Engineer: Which surface does this 64-residue minibinder cover? Its target is a coenzyme PQQ synthesis protein from Cyanobacteriota.

Target: MLELTTKIVQKEDLIAANLGNEVMMMSLETDNYFALDSVGSEIWHLIQHPVTIAEICAALQERYAVSADTCLADTQAFLQRMIDEKVAHVVES

Starting binder: MSKKLEKLERALEDLENGDLEVVVERLPLPGIKNDEGSKFSEEEEKKMFKELRKEIEEKIKELQ

Predicted structure:
Amino acid sequence: MLELTTKIVQKEDLIAANLGNEVMMMSLETDNYFALDSVGSEIWHLIQHPVTIAEICAALQERYAVSADTCLADTQAFLQRMIDEKVAHVVES
Amino acid sequence: MSKKLEKLERALEDLENGDLEVVVERLPLPGIKNDEGSKFSEEEEKKMFKELRKEIEEKIKELQ
Repeated sequence: MLELTTKIVQKEDLIAANLGNEVMMMSLETDNYFALDSVGSEIWHLIQHPVTIAEICAALQERYAVSADTCLADTQAFLQRMIDEKVAHVVES
Repeated sequence: MSKKLEKLERALEDLENGDLEVVVERLPLPGIKNDEGSKFSEEEEKKMFKELRKEIEEKIKELQ
């Protein structure tokens, strides 16, 4: 489902707080609380606007020493969780 | 709208009363190297919950 060309964006009107480089969020839909580390928070901020998974991976590889395959796998898993928790969604074009 | 306000007020009440026994789930990207620690300290967790309560209070004010 999530492919390199898939665009993801934050859900509007979400509940999140920042502490330094890290983000904590609460899903009102699932009643779950999440803490994002620096990398997760970077992805979270990137999807303030619709961006593709390919664009996310490119941005992460500029900042982190990571292979394309690992970056994609971790990004996919992270974003799928955000979609499942109803704090992000796929943009259909 | 009133449904969203009700959920926000309930979440605020749960946070204030300490009834929320929710384990904060840390969502790492384990293959991407990060020099940060792996867990929040007790102080960091309390501060994050305080910031989250503030966010909820602000959203409630926006809806009233």

Analyst: It covers the target's strands and neighboring helices, using two helices, a short strand and loops. The structures, like every gain, loss or tie discussed here, are computed estimates rather than measurements. Each mutant is compared with the incumbent, the best design so far, and only improvements carry forward.

Engineer: What do L8P and K33R do?

Analyst: Predicted affinity falls. Binder Leu8 lies against target Ile15 and Leu28, while loop residue Lys33 grazes target Tyr64. The mutant has no reliable placement. Proline may disrupt the first helix, but the changes aren't separated.

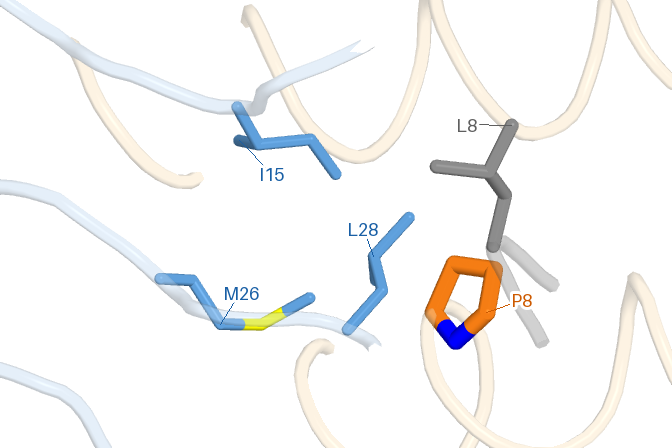
L8P near target Ile15, Met26 and Leu28, with the old side chain gray, the new orange and target residues blue. Each close-up shows one of several predicted models, with close polar atoms joined by dashes; a bond that most other predictions lack is treated as absent in the text.

Engineer: And L8V with L27V?

Analyst: Predicted affinity holds steady. Both smaller side chains keep their hydrophobic partners, and Val27, on the binder's strand, adds target Met82.

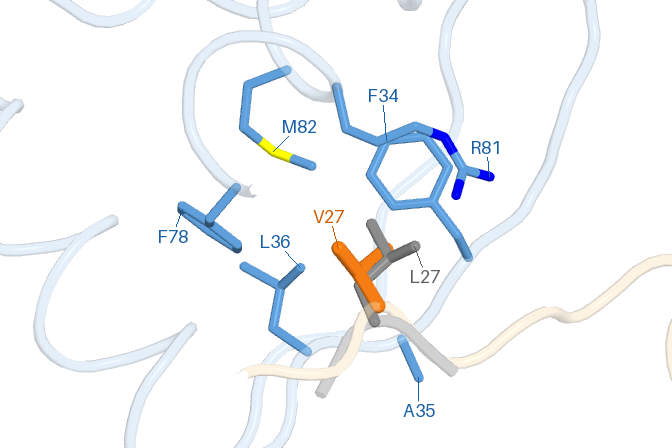
L27V beside target Phe34, Leu36, Phe78 and Met82.

Engineer: What about K47V?

Analyst: It is computed to be neutral. Either side chain on the second helix meets target Leu19, suggesting that the charge matters little.

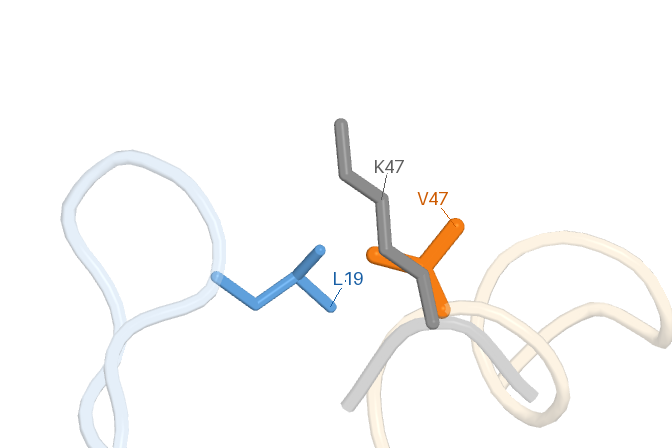
K47V beside target Leu19.

Engineer: How does L27H fare?

Analyst: It is predicted to bind about as tightly. Histidine only brushes target Asp37, losing leucine's hydrophobic contacts and backbone bond to target Ala35. New contacts may compensate: binder Val23 bonds to target Tyr33's backbone, and binder Pro28 meets target Phe78.

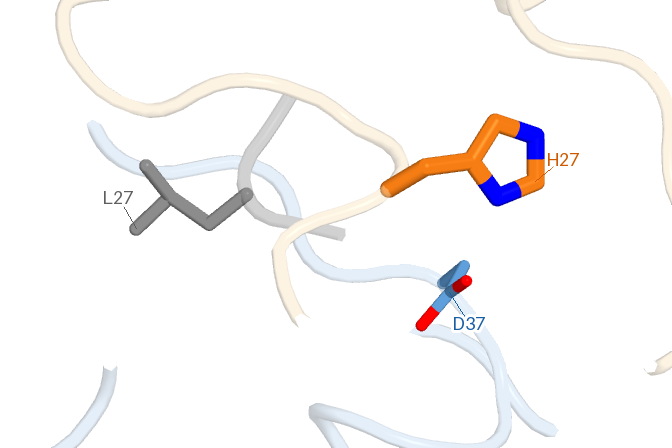
L27H near target Asp37, with the old binder overlaid on the new pose.

Engineer: K33N together with E44K?

Analyst: Predicted affinity rises, making this the incumbent. Binder Asn33 trades a glancing contact for a hydrogen bond to target Asp37 and contact with Val39. On the second helix, Glu44 hardly reaches target Leu19, whereas lysine rests against it and forms a salt bridge with target Glu22. Both plausibly suit these acidic surroundings.

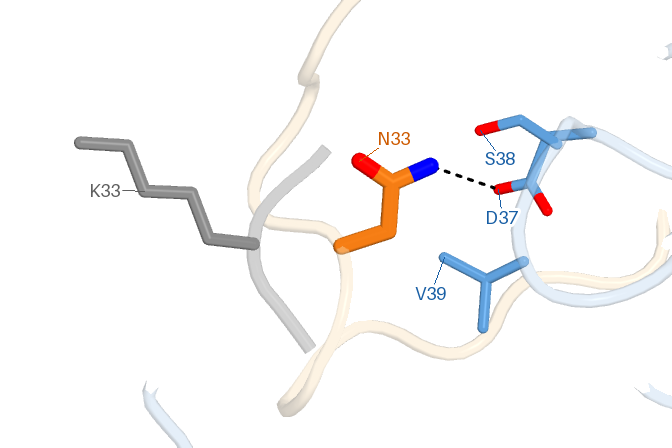
K33N beside target Asp37, Ser38 and Val39.

Engineer: What of E55Q and K59M?

Analyst: The pair is computed to be neutral. On the second helix, Gln55 exchanges contact with target Ala17 for a hydrogen bond to Ala16's backbone. Binder Met59 stays against target Asp13 and Ile15 but lacks lysine's salt bridge, so the effects may cancel.

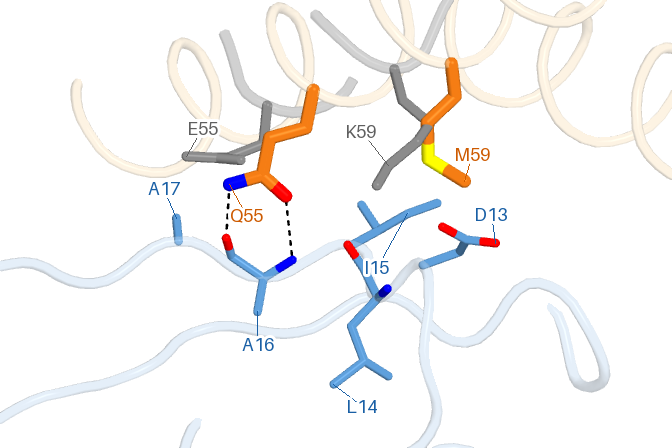
E55Q and K59M along target Asp13 through Ala17.

Engineer: And R26Y?

Analyst: This mutant is predicted to bind more tightly and is kept. Arginine on the binder's strand scarcely reaches target Ala35, while tyrosine settles against it. The ring probably covers that small nonpolar residue better, although some contacts elsewhere disappear.

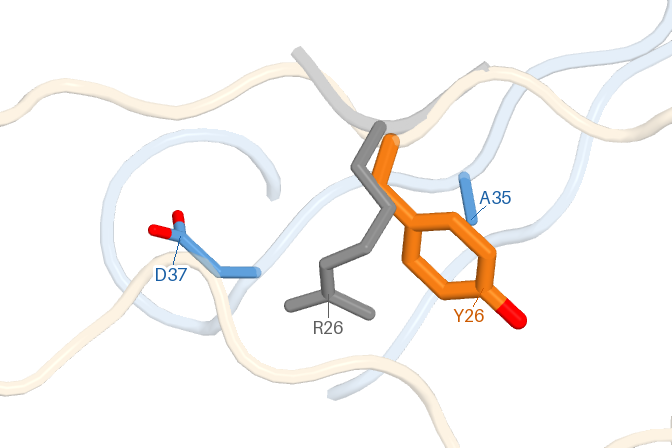
R26Y near target Ala35 and Asp37.

Engineer: How about L15I with E36Q?

Analyst: Predicted affinity is essentially unchanged. Isoleucine on the first helix meets target Tyr33 as leucine does, and binder loop position 36 has no lasting contact either way.

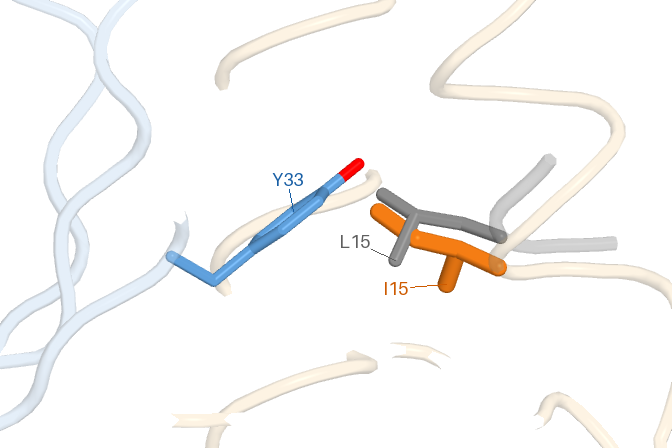
L15I beside target Tyr33.

Engineer: What does L27M do?

Analyst: It is computed to be neutral, so leucine stays. Methionine keeps target Phe34, Leu36 and Arg81 and adds Phe78 and Met82, but the longer reach brings no evident benefit.

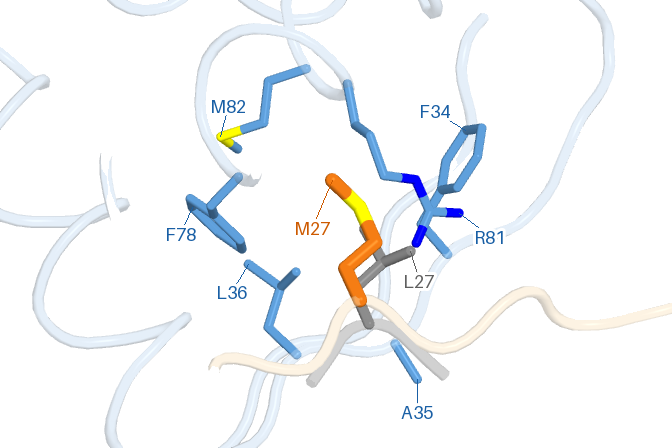
L27M among target Phe34, Leu36, Phe78, Arg81 and Met82.

Engineer: I32F plus M48R?

Analyst: The mutant is predicted to bind more weakly. In the loop, Phe32 additionally reaches target Leu60 and Val66 but loses a backbone hydrogen bond to Asp74. On the second helix, Arg48 gains a salt bridge to target Glu22 while abandoning Asn18, Leu19 and Val23. Binder Phe40 also loses its contacts. Those losses may outweigh the gains.

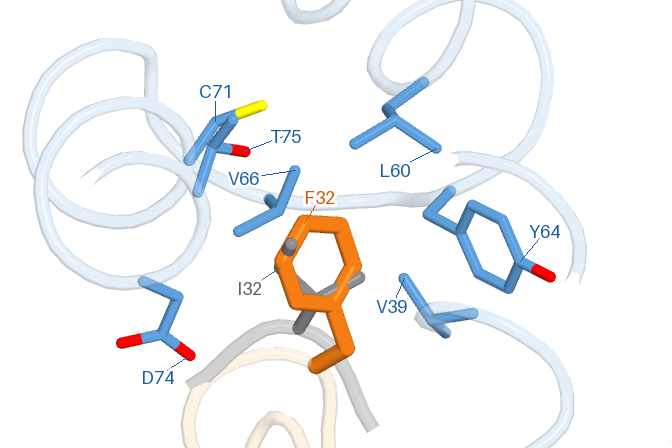
I32F among target Val39, Leu60, Tyr64, Val66, Cys71 and Asp74.

Engineer: What about E21A and E25R?

Analyst: The pair is computed to be favorable, and both carry forward. Binder loop position 21 has no stable contact before or after. On the strand, Arg25 keeps the backbone bonds to target Tyr33 and Ala35, lies against Phe34, and replaces glutamate's salt bridge to target Arg81 with one to Glu85. That makes it the likelier contributor, though it isn't isolated.

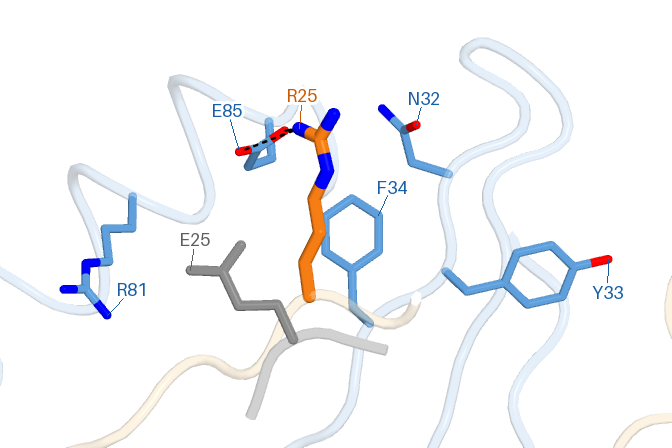
E25R near target Phe34, Arg81 and Glu85.

Engineer: And K7Y with F49M?

Analyst: Predicted affinity falls sharply. On the first helix, Tyr7 still touches target Leu28 but loses lysine's hydrogen bond to its backbone. On the second, Met49 only skims target Met24, where phenylalanine sits snugly. Either loss could matter, as could binder Leu29 leaving target Ile43.

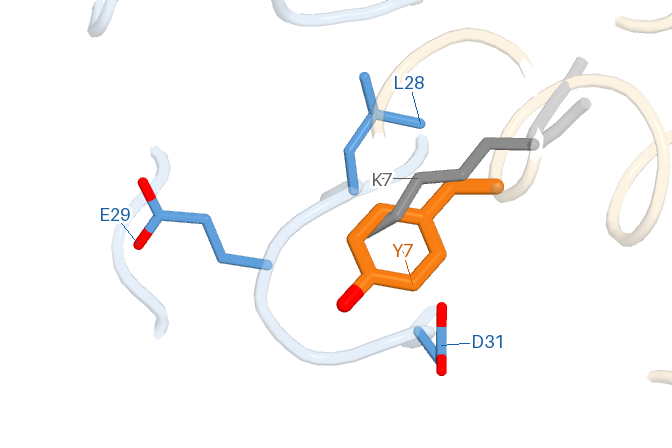
K7Y near target Leu28, Glu29 and Asp31.

Engineer: How does L27M fare alongside P28A?

Analyst: Predicted affinity rises, giving a new incumbent. Met27 adds target Met82 and a backbone bond to Asp37. Binder Ala28 rests against that aspartate, which proline only grazes, and binder Leu29's backbone bonds to it too. Since L27M alone is neutral in an earlier incumbent, removing proline may let the strand pairing extend, perhaps with methionine's help.

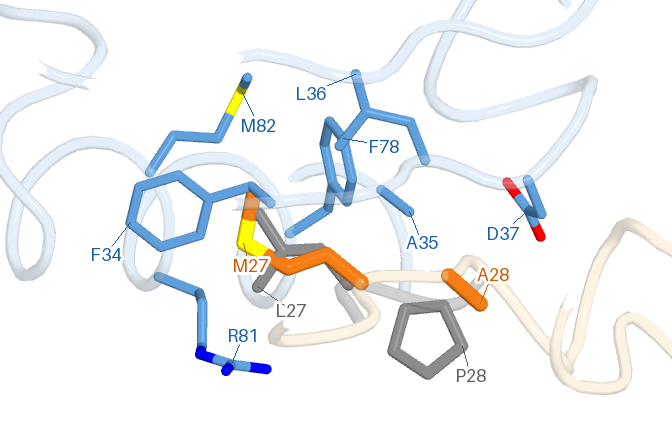
L27M and P28A near target Phe34, Asp37, Phe78 and Met82.

Engineer: N33L and F40W?

Analyst: These loop changes are computed to be unfavorable. Trp40 keeps phenylalanine's partners, adding target Val23 and a hydrogen bond to Glu22. However, Leu33 cannot make asparagine's hydrogen bonds to target Asp37 and Ser38, and binder Met27 leaves target Phe78 and Met82. The extra bulk apparently fails to compensate.

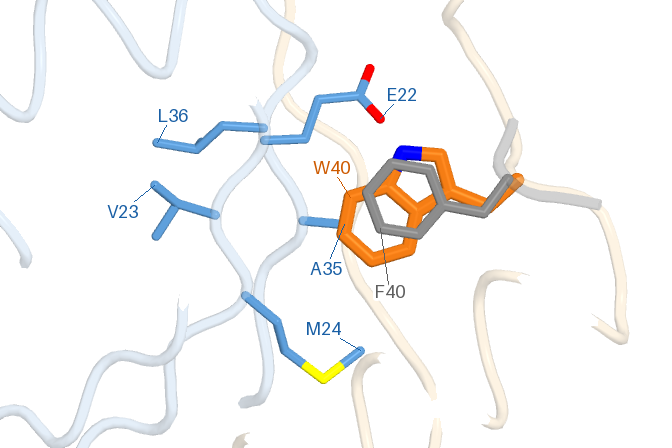
F40W beside target Glu22, Val23, Met24 and Ala35.

Engineer: What of V24Y with R25G?

Analyst: This mutant is predicted to bind more weakly. Just before the strand, Tyr24 swaps target Phe34 for Tyr33. Binder Gly25 preserves the backbone pairing but loses target Phe34 and the Glu85 salt bridge. Glycine's flexibility may also loosen the strand.

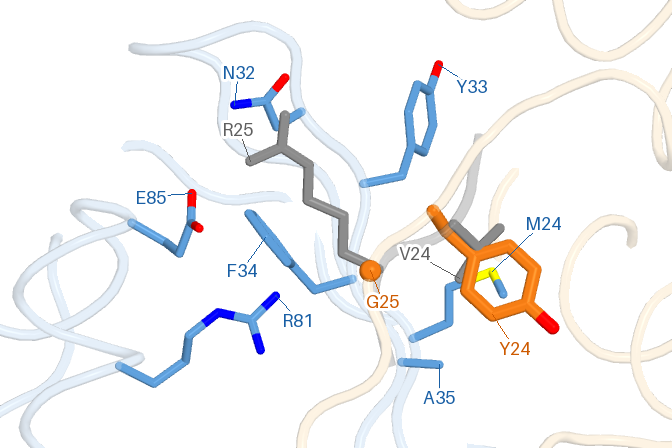
V24Y and R25G near target Met24, Tyr33, Phe34 and Glu85.

Engineer: And E36P?

Analyst: Predicted affinity barely moves. Neither residue steadily touches the target, and the loop seems to tolerate proline, although binder Asn33 loses its bond to target Ser38.

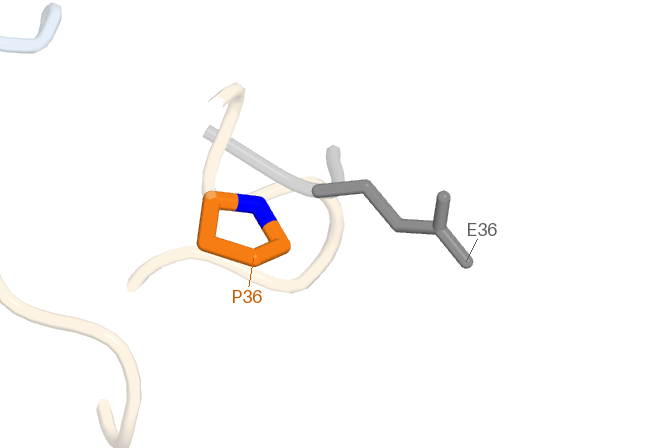
E36P, with no target residue close enough to draw.

Engineer: What about G31E and F49L?

Analyst: The mutant is predicted to bind about equally well. In the loop, Glu31 keeps glycine's backbone bond to target Asp74 and also leans against it. Binder Leu49 maintains contact with target Met24, suggesting that a ring is dispensable there.

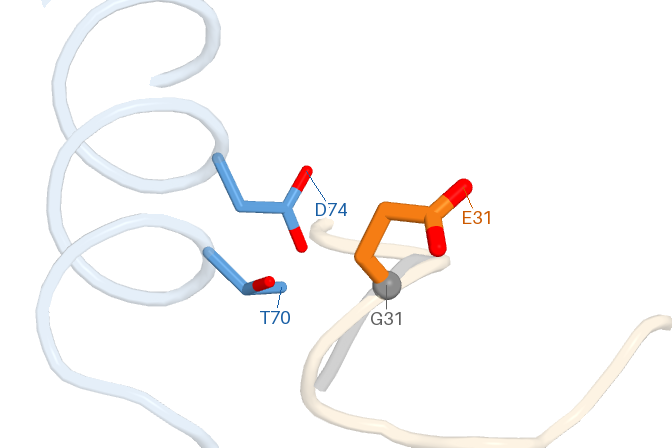
G31E near target Thr70 and Asp74.

Engineer: And R25E with F49L?

Analyst: Predicted affinity falls. Leu49 again meets target Met24. Binder Glu25 regains the salt bridge to target Arg81 but sits near negatively charged Glu85, arginine's former partner. Because F49L is tolerated in the previous pair, the charge reversal is the likelier cause.

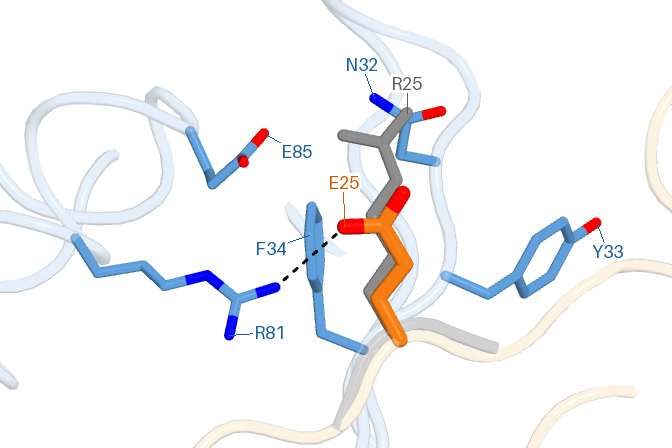
R25E near target Phe34, Arg81 and Glu85.

Engineer: Which design is best overall?

Analyst: The incumbent carrying E21A, E25R, R26Y, L27M, P28A, K33N and E44K. It is predicted to bind far more tightly than the start, with a confidently modelled interface.

Final binder: MSKKLEKLERALEDLENGDLAVVVRYMALPGINNDEGSKFSEEKEKKMFKELRKEIEEKIKELQ

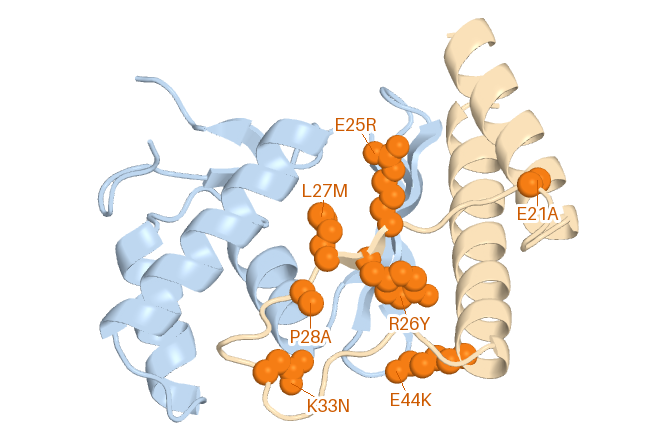
The final complex, with the target pale blue, the binder pale orange and changed side chains as orange spheres.

Engineer: So what does this target want from a binder?

Analyst: The predictions favor a strand paired with the backbone of target Tyr33, Ala35 and Asp37. Along it, they prefer Arg25 facing target Glu85, Tyr26 over target Ala35, and Met27 with Ala28, although position 27 alone is tolerant. Binder Asn33 offers hydrogen bonds to target Asp37, and binder Lys44 complements target Glu22. Only Tyr26's benefit is isolated.

Around the strand, hydrophobic binder Leu29 and Ile32 cover the target's helices, while binder Leu8, Phe40, Met48, Phe49 and Leu52 cover its strands. Judging from paired changes, the predictions discourage proline in the first helix, glycine or glutamate at binder position 25, sacrificing the hydrogen bonds of binder Lys7 or Asn33, and combining a bulkier residue at 32 with a charged one at 48.